# Reading a Helical Interface One Swap at a Time

The surface to be covered here is built mostly from helices. One stretch of the target runs from Asn21 to Arg38 and another from Ile61 to Lys80. Between them they present a greasy, partly aromatic face (Phe27, Val30, Phe33, Phe62, Ala66, Ile69, Val73) edged with polar and charged groups (Gln23, Asp26, Arg29, His34, Arg38, Lys80). The target is the Nitrosopumilus output domain-containing protein from Thermoprotei. Every structure and every binding outcome below comes from a computer model; none was measured in a laboratory.

Target sequence: MSRSASLVKRKLEVIYEKFINLQGADFERVLQFHMSLRNIKNVKEVFVKEPLKFKEAFIDIFGEAAWYIMLDVLKNICRKAGIEEKMLEELFGLNRNEKEGDILQNI

The binder is an 86-residue minibinder that meets this surface with its helices 1 and 3. From helix 1, Val14 lies on the target's Phe33, Tyr18 on Val30, and Phe21 on Gln23, Asp26 and Phe27, while Gln25 hydrogen-bonds to the backbone of Leu22 and Gln23. From helix 3, Phe67, Thr71, Val74, Ile75, Phe81 and Tyr82 cover a line from Phe33 to Val73. Each step below makes its swaps in the incumbent, the best design so far, which at first is the starting design.

Starting binder sequence: METEEEKEERIKEVKRSYYKFLKFQQSVIKKNLKKNKKISEEEKEEIEKLLDDIVKIAEENIFDVDFKYLTFLVILLLALFYIVFN

Predicted starting complex, target first:
């Protein structure tokens, strides 16, 4: 494992722990229950190792609007922890081009 | 093999976790609302009433409603969380 990949994993572990501390352990239990129905055995591991899979499952459970609320919370955690917010955009596939496919008329 | 009674108990425990989450976040949001200087006192009262209503609805109906309804309550609470902490 490269040092860069190991650093990203550690940052995601920190972000996840702060997120759960903010939302509470019962929210993690709710997440784990619904994620288990989608064959995800460990929510933290999927968040850290497969962030796109976490995003897709979260959206399937709570909807896209709730995902963007969660993403804003994660970005705020990054700002307070000194972690680059752009890392979240890259890891969670927040590609403006994918959204612009539906919004091309804005030019 | 999980019996129907064991499945129902596991579902009830998840529903209890929904309620406990809503209750926990009600307390957290209220504390931070008191510290918020950007939200008017009238808006603070409205947010507190909404928080209380969400928790009351969950408390009164917890085992009678499905997960879609509880998830909707969670989404509403997350929106209030965003407003207070943004």
């Amino acid at each position: 494992m490269s040092r860069s990949a190991s650093l990203v994993k550690r940052k995601l572990e920190v972000i996840y722990e702060k997120f759960i501390n903010l939302q509470g352990a019962d929210f993690e239990r709710v997440l784990q229950f619904h994620m288990s129905l989608r064959n995800i055995k460990n929510v933290k591991e999927v968040f850290v190792k497969e962030p796109l899979k976490f995003k897709e499952a979260f959206i399937d459970i709570f909807g896209e609007a709730a995902w963007y609320i969660m993403l804003d919370v994660l970005k705020n955690i990054c700002r307070k922890a000194g972690i680059e917010e752009k890392m979240l955009e890259e890891l969670f596939g927040l590609n403006r081009n994918e959204k612009e496919g539906d919004i091309l008329q804005n030019i | 093999m999980e019996t129907e009674e064991e499945k129902e108990e596991r579902i009830k425990e998840v529903k209890r976790s929904y309620y406990k989450f809503l209750k926990f976040q009600q307390s957290v949001i209220k504390k931070n609302l008191k510290k918020n200087k950007k939200i008017s006192e009238e808006e603070k009262e409205e947010i507190e009433k909404l928080l209380d209503d969400i928790v009351k609805i969950a408390e009164e109906n917890i085992f009678d409603v499905d997960f879609k309804y509880l998830t909707f309550l969670v989404i509403l609470l997350l929106a209030l969380f965003y407003i207070v902490f943004n």

## Step 1: T71S/Y82A

Both swaps trim side chains on the binder's helix 3. Taken on its own, T71S/Y82A is predicted to favor binding, and the pair becomes part of the incumbent.

Thr71 rests on the target's Phe62, and Ser71 still does. Tyr82 covers Ile69 and Asp72, whereas Ala82 only grazes Ile69. Ser17 of the binder also loses its hydrogen bond to Asp26. Contacts shrink while the prediction improves, so the contacts do not explain the gain.

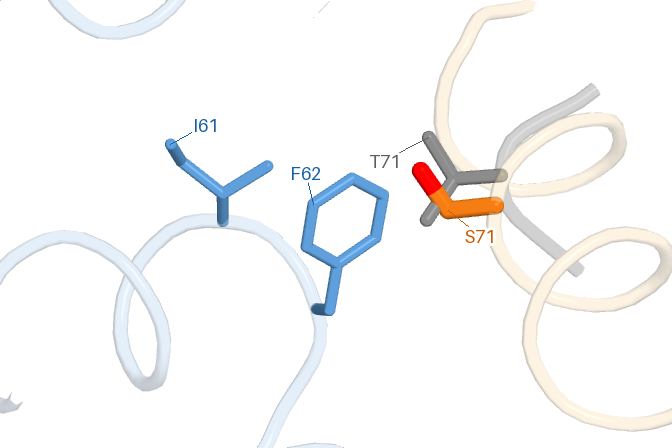
T71S in close-up, with the old side chain in gray, the new one in orange and the target's Ile61 and Phe62 in blue. Throughout, dashed lines are the polar contacts of just the one model drawn; a bond that most other predictions lack is treated as absent in the text.

## Step 2: S17L/N86Y

One swap is on helix 1, the other at the binder's C-terminal end. With S17L/N86Y in place, the binder is predicted to underperform the incumbent, which stays as it was.

Ser17 sits lightly beside the target's Asp26, Arg29 and Val30; Leu17 presses on Asp26 and Arg29. Tyr86 gains contact with Asn76 and Lys80, and the binder's Lys20 forms a salt bridge with Asp26, but Phe21 loses its contact with Asp26. One plausible reason is that leucine sets a greasy side chain against two charged residues.

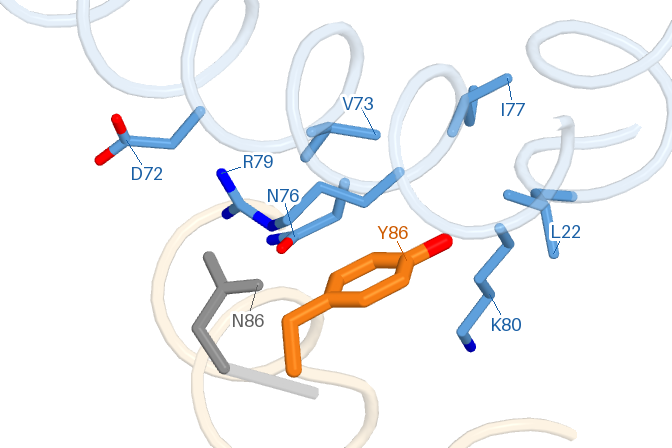
N86Y in close-up, beside the target's Asn76, Arg79 and Lys80.

## Step 3: S71D/L78I

Both positions are on helix 3. Think of S71D/L78I as a large predicted downgrade to binding; the incumbent is kept.

Asp71 hydrogen-bonds to the target's His34 and still touches Phe62, where Ser71 touched Phe62 alone. Ile78 reaches Phe27 and Ile69 more fully than Leu78 did. Against these gains, the binder's Phe67 loses His34. That single loss hardly accounts for so large a drop, and the contacts leave it unexplained.

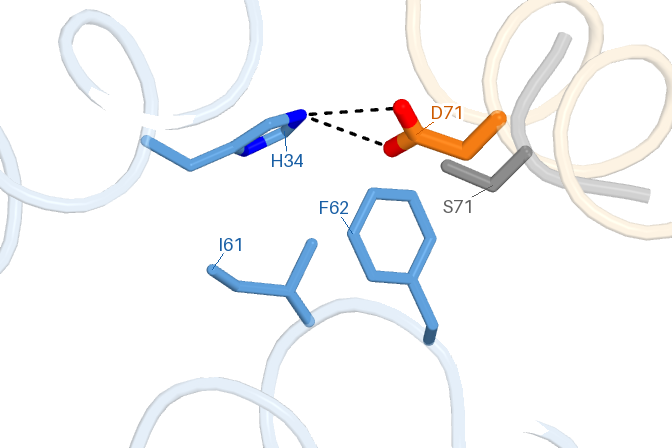
S71D in close-up, with the target's His34, Ile61 and Phe62.

## Step 4: Q25W/S71M

This step puts a large aromatic residue on helix 1 and a longer greasy one on helix 3. Under Q25W/S71M, the interface with the target is predicted to become much weaker, and the incumbent stands.

In the incumbent, Gln25 hydrogen-bonds to the backbone of the target's Leu22 and Gln23 and to the Gln23 side chain, while Ser71 rests on Phe62. The model cannot place the new binder reliably, so there are no new contacts to read. Tryptophan cannot reproduce glutamine's amide hydrogen bonding, which may contribute.

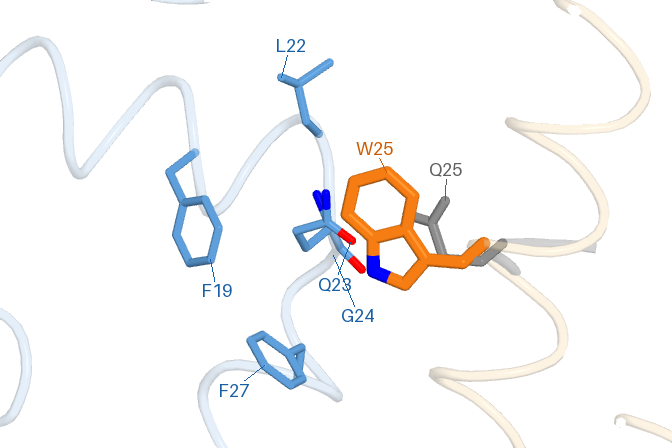
Q25W laid onto the earlier design's pose, near the target's Leu22, Gln23 and Gly24.

## Step 5: F21K/N86Q

Here a helix 1 aromatic becomes a basic residue, and the C-terminal Asn86 becomes glutamine. Taken on its own, F21K/N86Q is predicted to disfavor binding strongly; the incumbent does not change.

Phe21 lies across the target's Gln23, Asp26 and Phe27, while Asn86 has only slight contact with Asn76 and Arg79. Again the model settles on no dependable placement. Lysine could in principle attract Asp26, but it has no ring to lay against Phe27, a likely part of the cost.

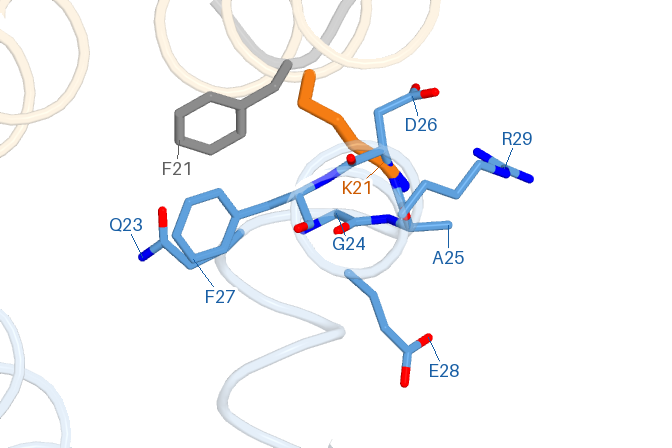
F21K laid onto the earlier design's pose, near the target's Gln23, Asp26 and Phe27.

## Step 6: F67N/F81N

Two helix 3 phenylalanines become asparagine. With F67N/F81N in place, the binder is predicted to fall far short of the incumbent, which is retained.

Phe67 covers the target's Phe33 and His34; Asn67 holds no lasting contact. Phe81 rests on Val73, and Asn81 trades that for a hydrogen bond to the backbone of Leu22. Binder residues Val65, Ile75 and Phe85 pick up Phe33, Phe62 and Lys80 respectively, evidently without making up the difference. The likely reason is that small polar side chains replace aromatic cover on a greasy surface.

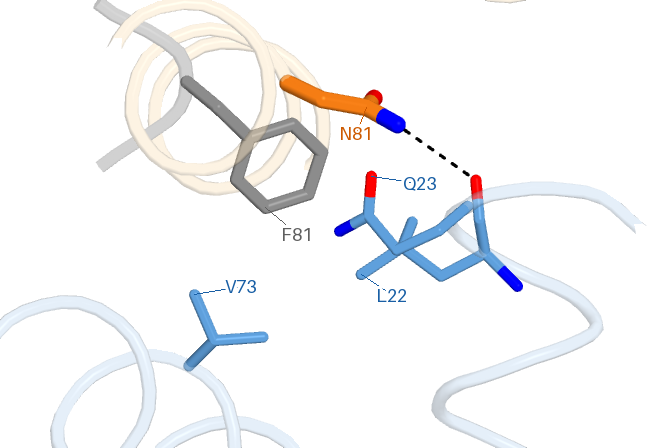
F81N in close-up, with the target's Leu22, Gln23 and Val73.

## Step 7: F24V/A79W

A helix 1 aromatic shrinks while a small helix 3 residue grows into tryptophan. Think of F24V/A79W as a predicted downgrade to binding; the incumbent carries on.

Phe24 lies on the target's Gln23 and Gly24, and Val24 loses both. Trp79 settles on Ile69, which Ala79 only brushed, and Gln25 of the binder gives up its hydrogen bond to the Gln23 side chain. Valine is probably too small to replace phenylalanine's cover at this edge.

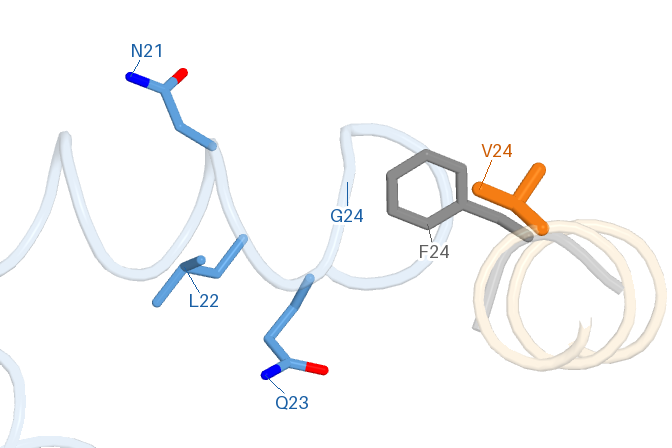
F24V in close-up, with the target's Leu22, Gln23 and Gly24.

## Step 8: R10V/L78V

One swap removes a positive charge from helix 1; the other trims a helix 3 leucine. Under R10V/L78V, the interface with the target is predicted to become much weaker, so the incumbent is unchanged.

Arg10 touches the target's Phe33, and so does Val10. Val78 even rests more firmly on Ile69 than Leu78 did. The one recorded loss is the hydrogen bond from the binder's Gln25 to the Gln23 side chain. The size of the drop is not explained by these contacts, nor can it be assigned to either swap.

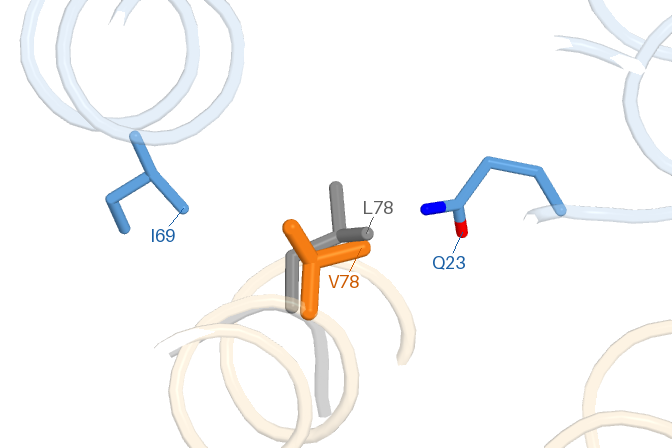
L78V in close-up, with the target's Gln23 and Ile69.

## Step 9: Y18R/F24L

Both swaps replace helix 1 aromatics. Taken on its own, Y18R/F24L is predicted to disfavor binding by a wide margin, and the incumbent remains.

Tyr18 lies on the target's Val30 and hydrogen-bonds to His34; Phe24 covers Gln23 and Gly24. With both rings gone, the model finds no trustworthy placement. Arginine brings charge where tyrosine offered an aromatic face to Val30, a reasonable but unproven explanation.

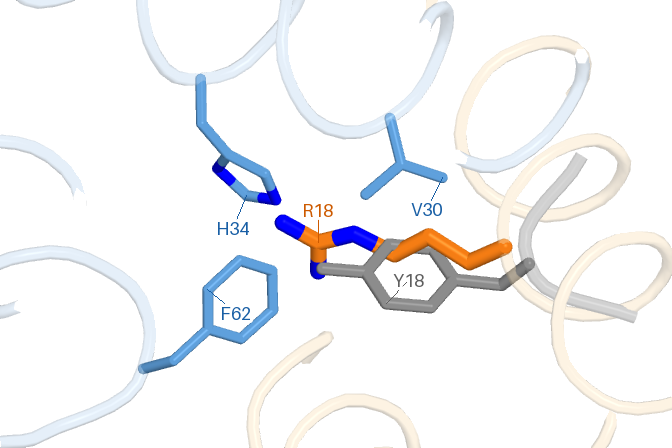
Y18R laid onto the earlier design's pose, near the target's Val30, His34 and Phe62.

## Step 10: F21Y/S71K

Helix 1 gains a hydroxyl on an existing ring, and helix 3 gains a long basic side chain. With F21Y/S71K in place, the binder is predicted to outperform the incumbent and takes over that role.

Tyr21 keeps Phe21's contacts with the target's Gln23, Asp26 and Phe27 and adds a hydrogen bond to Gln23. Lys71 still covers Phe62, adds Ile61 and hydrogen-bonds to that residue's backbone, despite sitting near the like charge of Arg38. The binder's Gln25 loses its bond to the Gln23 side chain but keeps those to the backbone. The added polar contacts, made without giving up greasy ones, may account for the gain.

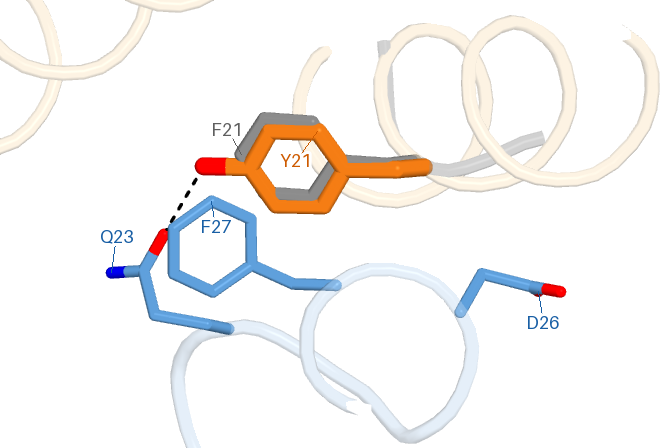
F21Y in close-up, with the target's Gln23, Asp26 and Phe27.

## Step 11: S17A/E48I

One swap is at the edge of the helix 1 contact, the other on helix 2, away from the target. Think of S17A/E48I as a neutral edit by prediction; the incumbent is not replaced.

Ala17 keeps the same light touch on the target's Asp26, Arg29 and Val30 that Ser17 had. Neither Glu48 nor Ile48 has a lasting contact with the target. With so little altered at the interface, a level result is unsurprising.

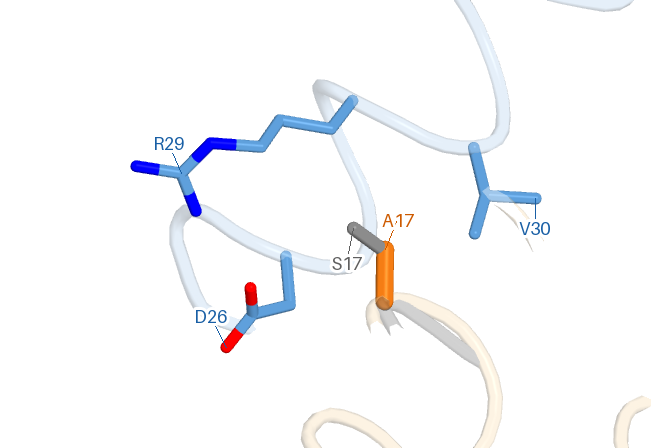
S17A in close-up, with the target's Asp26, Arg29 and Val30.

## Step 12: Y21R/F85Y

A helix 1 tyrosine becomes arginine, and a helix 3 phenylalanine gains a hydroxyl. Under Y21R/F85Y, the interface with the target is predicted to become far weaker, and the incumbent holds.

Arg21 keeps the hydrogen bond to the target's Gln23 and the contacts with Asp26 and Phe27, but no longer lies against Gln23. Phe85 gives a backbone hydrogen bond to Asn76; Tyr85 instead touches Leu22, Asn76 and Lys80. Elsewhere, the binder's Gln25 drops its bonds to the backbone of Leu22 and Gln23, and Arg10 leaves Phe33. Losing tyrosine's aromatic ring may be part of the cost.

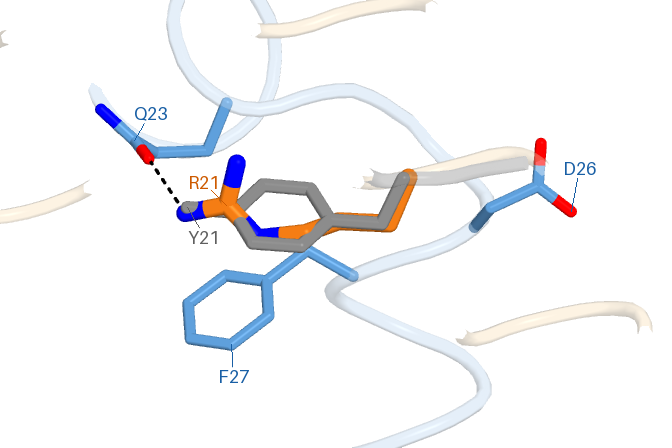
Y21R in close-up, with the target's Gln23, Asp26 and Phe27.

## Step 13: E4G/I75V

One swap is near the start of helix 1, the other in the middle of helix 3. Taken on its own, E4G/I75V is predicted to be binding-neutral, so the incumbent stays.

Position 4 has no lasting contact with the target before or after. Val75 keeps Ile75's contacts with Phe62 and Ala66. Valine is only slightly smaller and just as greasy, which fits the level result.

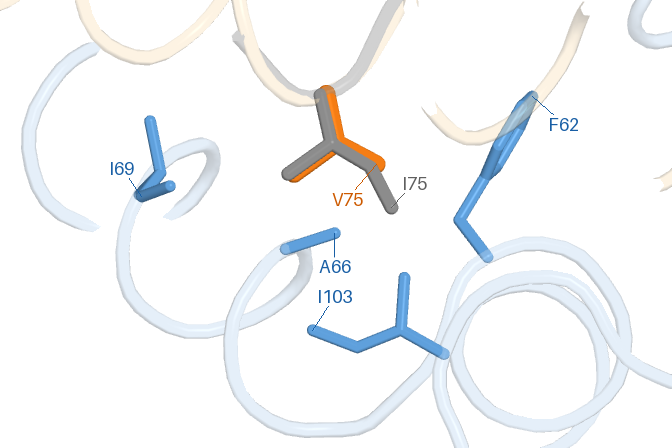
I75V in close-up, with the target's Phe62, Ala66 and Ile69.

## Step 14: K71Y/L78F

Two helix 3 side chains become aromatic. With K71Y/L78F in place, the binder is predicted to underperform the incumbent badly; the swaps are not kept.

Tyr71 still touches the target's Ile61 and Phe62 and adds His34, but loses Lys71's hydrogen bond to the backbone of Ile61. Phe78 spreads over Phe19, Gln23, Phe58, Ile69 and Met70, where Leu78 had only slight contact. Total contact rises while the prediction falls sharply, and the contacts alone do not say why.

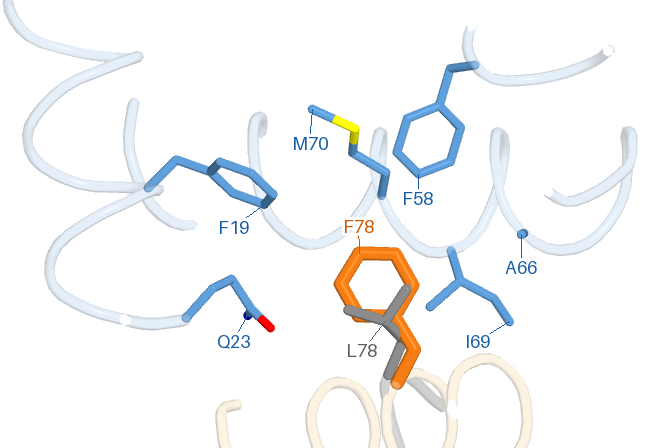
L78F in close-up, with the target's Phe19, Phe58, Ile69 and Met70.

## Step 15: Q25F/F81S

Helix 1 trades an amide for a ring, and helix 3 trades a ring for a small hydroxyl. Think of Q25F/F81S as a predicted downgrade to binding; the incumbent is untouched.

Phe25 rests on the target's Gln23 but loses Gln25's hydrogen bonds to the backbone of Leu22 and Gln23. Ser81 loses Phe81's contacts with Leu22 and Val73. Lys71 of the binder also drops its bond to the Ile61 backbone, though Leu78 gains Ile69. Each swap appears to remove what its position supplied, but their shares cannot be separated.

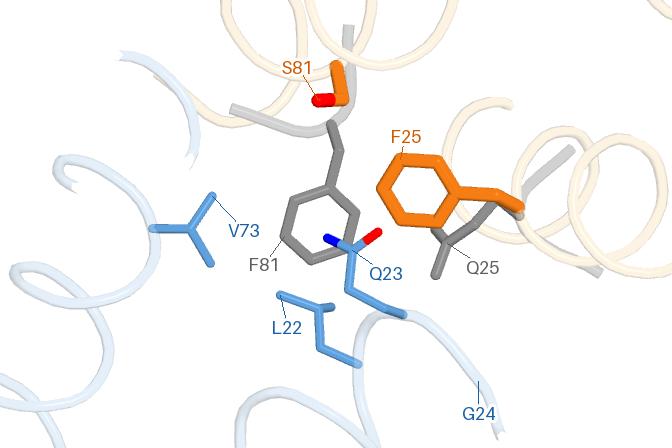
Q25F and F81S in close-up, with the target's Leu22, Gln23 and Val73.

## Step 16: V14A/K20G

Both swaps cut back helix 1 side chains. Under V14A/K20G, the interface with the target is predicted to become neither stronger nor weaker, and the incumbent stays in place.

Ala14 still meets the target's Phe33. Gly20 only skims Asp26, which Lys20 covered. The binder's Tyr18 gains contact with His34, and Gln25 regains a hydrogen bond to the Gln23 side chain. These small gains may offset the loss at position 20.

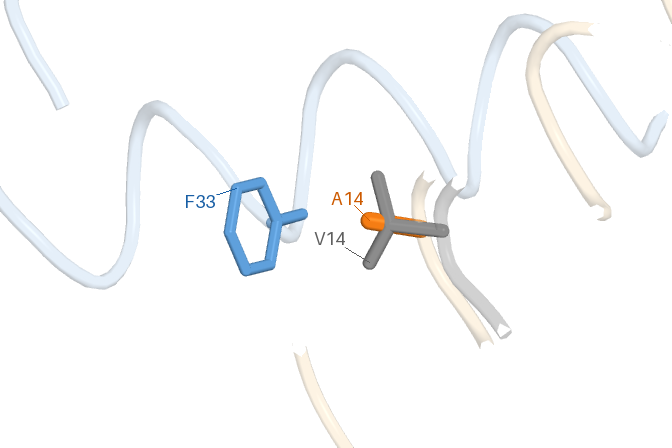
V14A in close-up, with the target's Phe33.

## The Best Design

The incumbent from step 10 is the overall best. It differs from the starting design by F21Y, T71K and Y82A, and is predicted to bind far better.

Final binder sequence: METEEEKEERIKEVKRSYYKYLKFQQSVIKKNLKKNKKISEEEKEEIEKLLDDIVKIAEENIFDVDFKYLKFLVILLLALFAIVFN

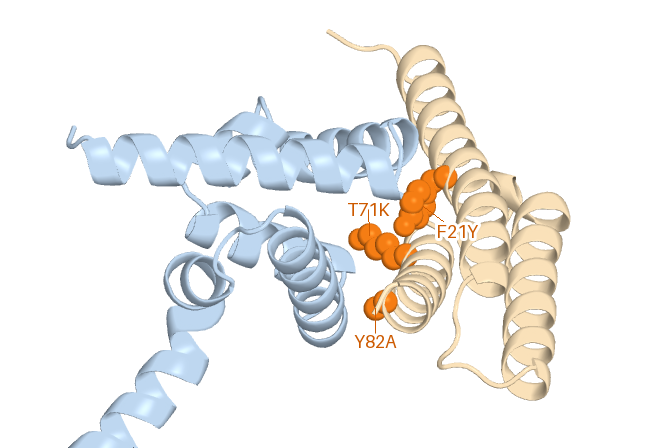
The whole final complex, with the target in pale blue, the binder in pale orange and the side chains that differ from the start as orange spheres.

## What This Target Wants from a Binder

The predictions favor aromatic side chains at several binder positions: Tyr18 against Val30 and His34, Tyr21 against Gln23, Asp26 and Phe27, Phe24 against Gln23 and Gly24, Phe67 against Phe33 and His34, and Phe81 against Leu22 and Val73. Every swap that removed one of these rings fell in a losing pair. At position 21, tyrosine arrived with the improvement, while lysine and arginine both came with large losses despite Asp26 nearby.

Position 25 appears to want glutamine, which reaches the backbone of Leu22 and Gln23; tryptophan and phenylalanine both accompanied losses. Position 71 is best served so far by lysine, with aspartate, methionine and tyrosine all in poor pairs. Leu78 is best left alone: isoleucine, valine and phenylalanine each came with a large drop, always beside another swap.

Positions 14, 17, 20 and 75 tolerate small changes, although Leu17 came with a loss. Above all, the predictions warn against chasing contact for its own sake, since Trp79, Tyr86 and Phe78 all added it in pairs that lost. Because the swaps came in pairs, each of these lessons is a lead to test singly, not a settled rule.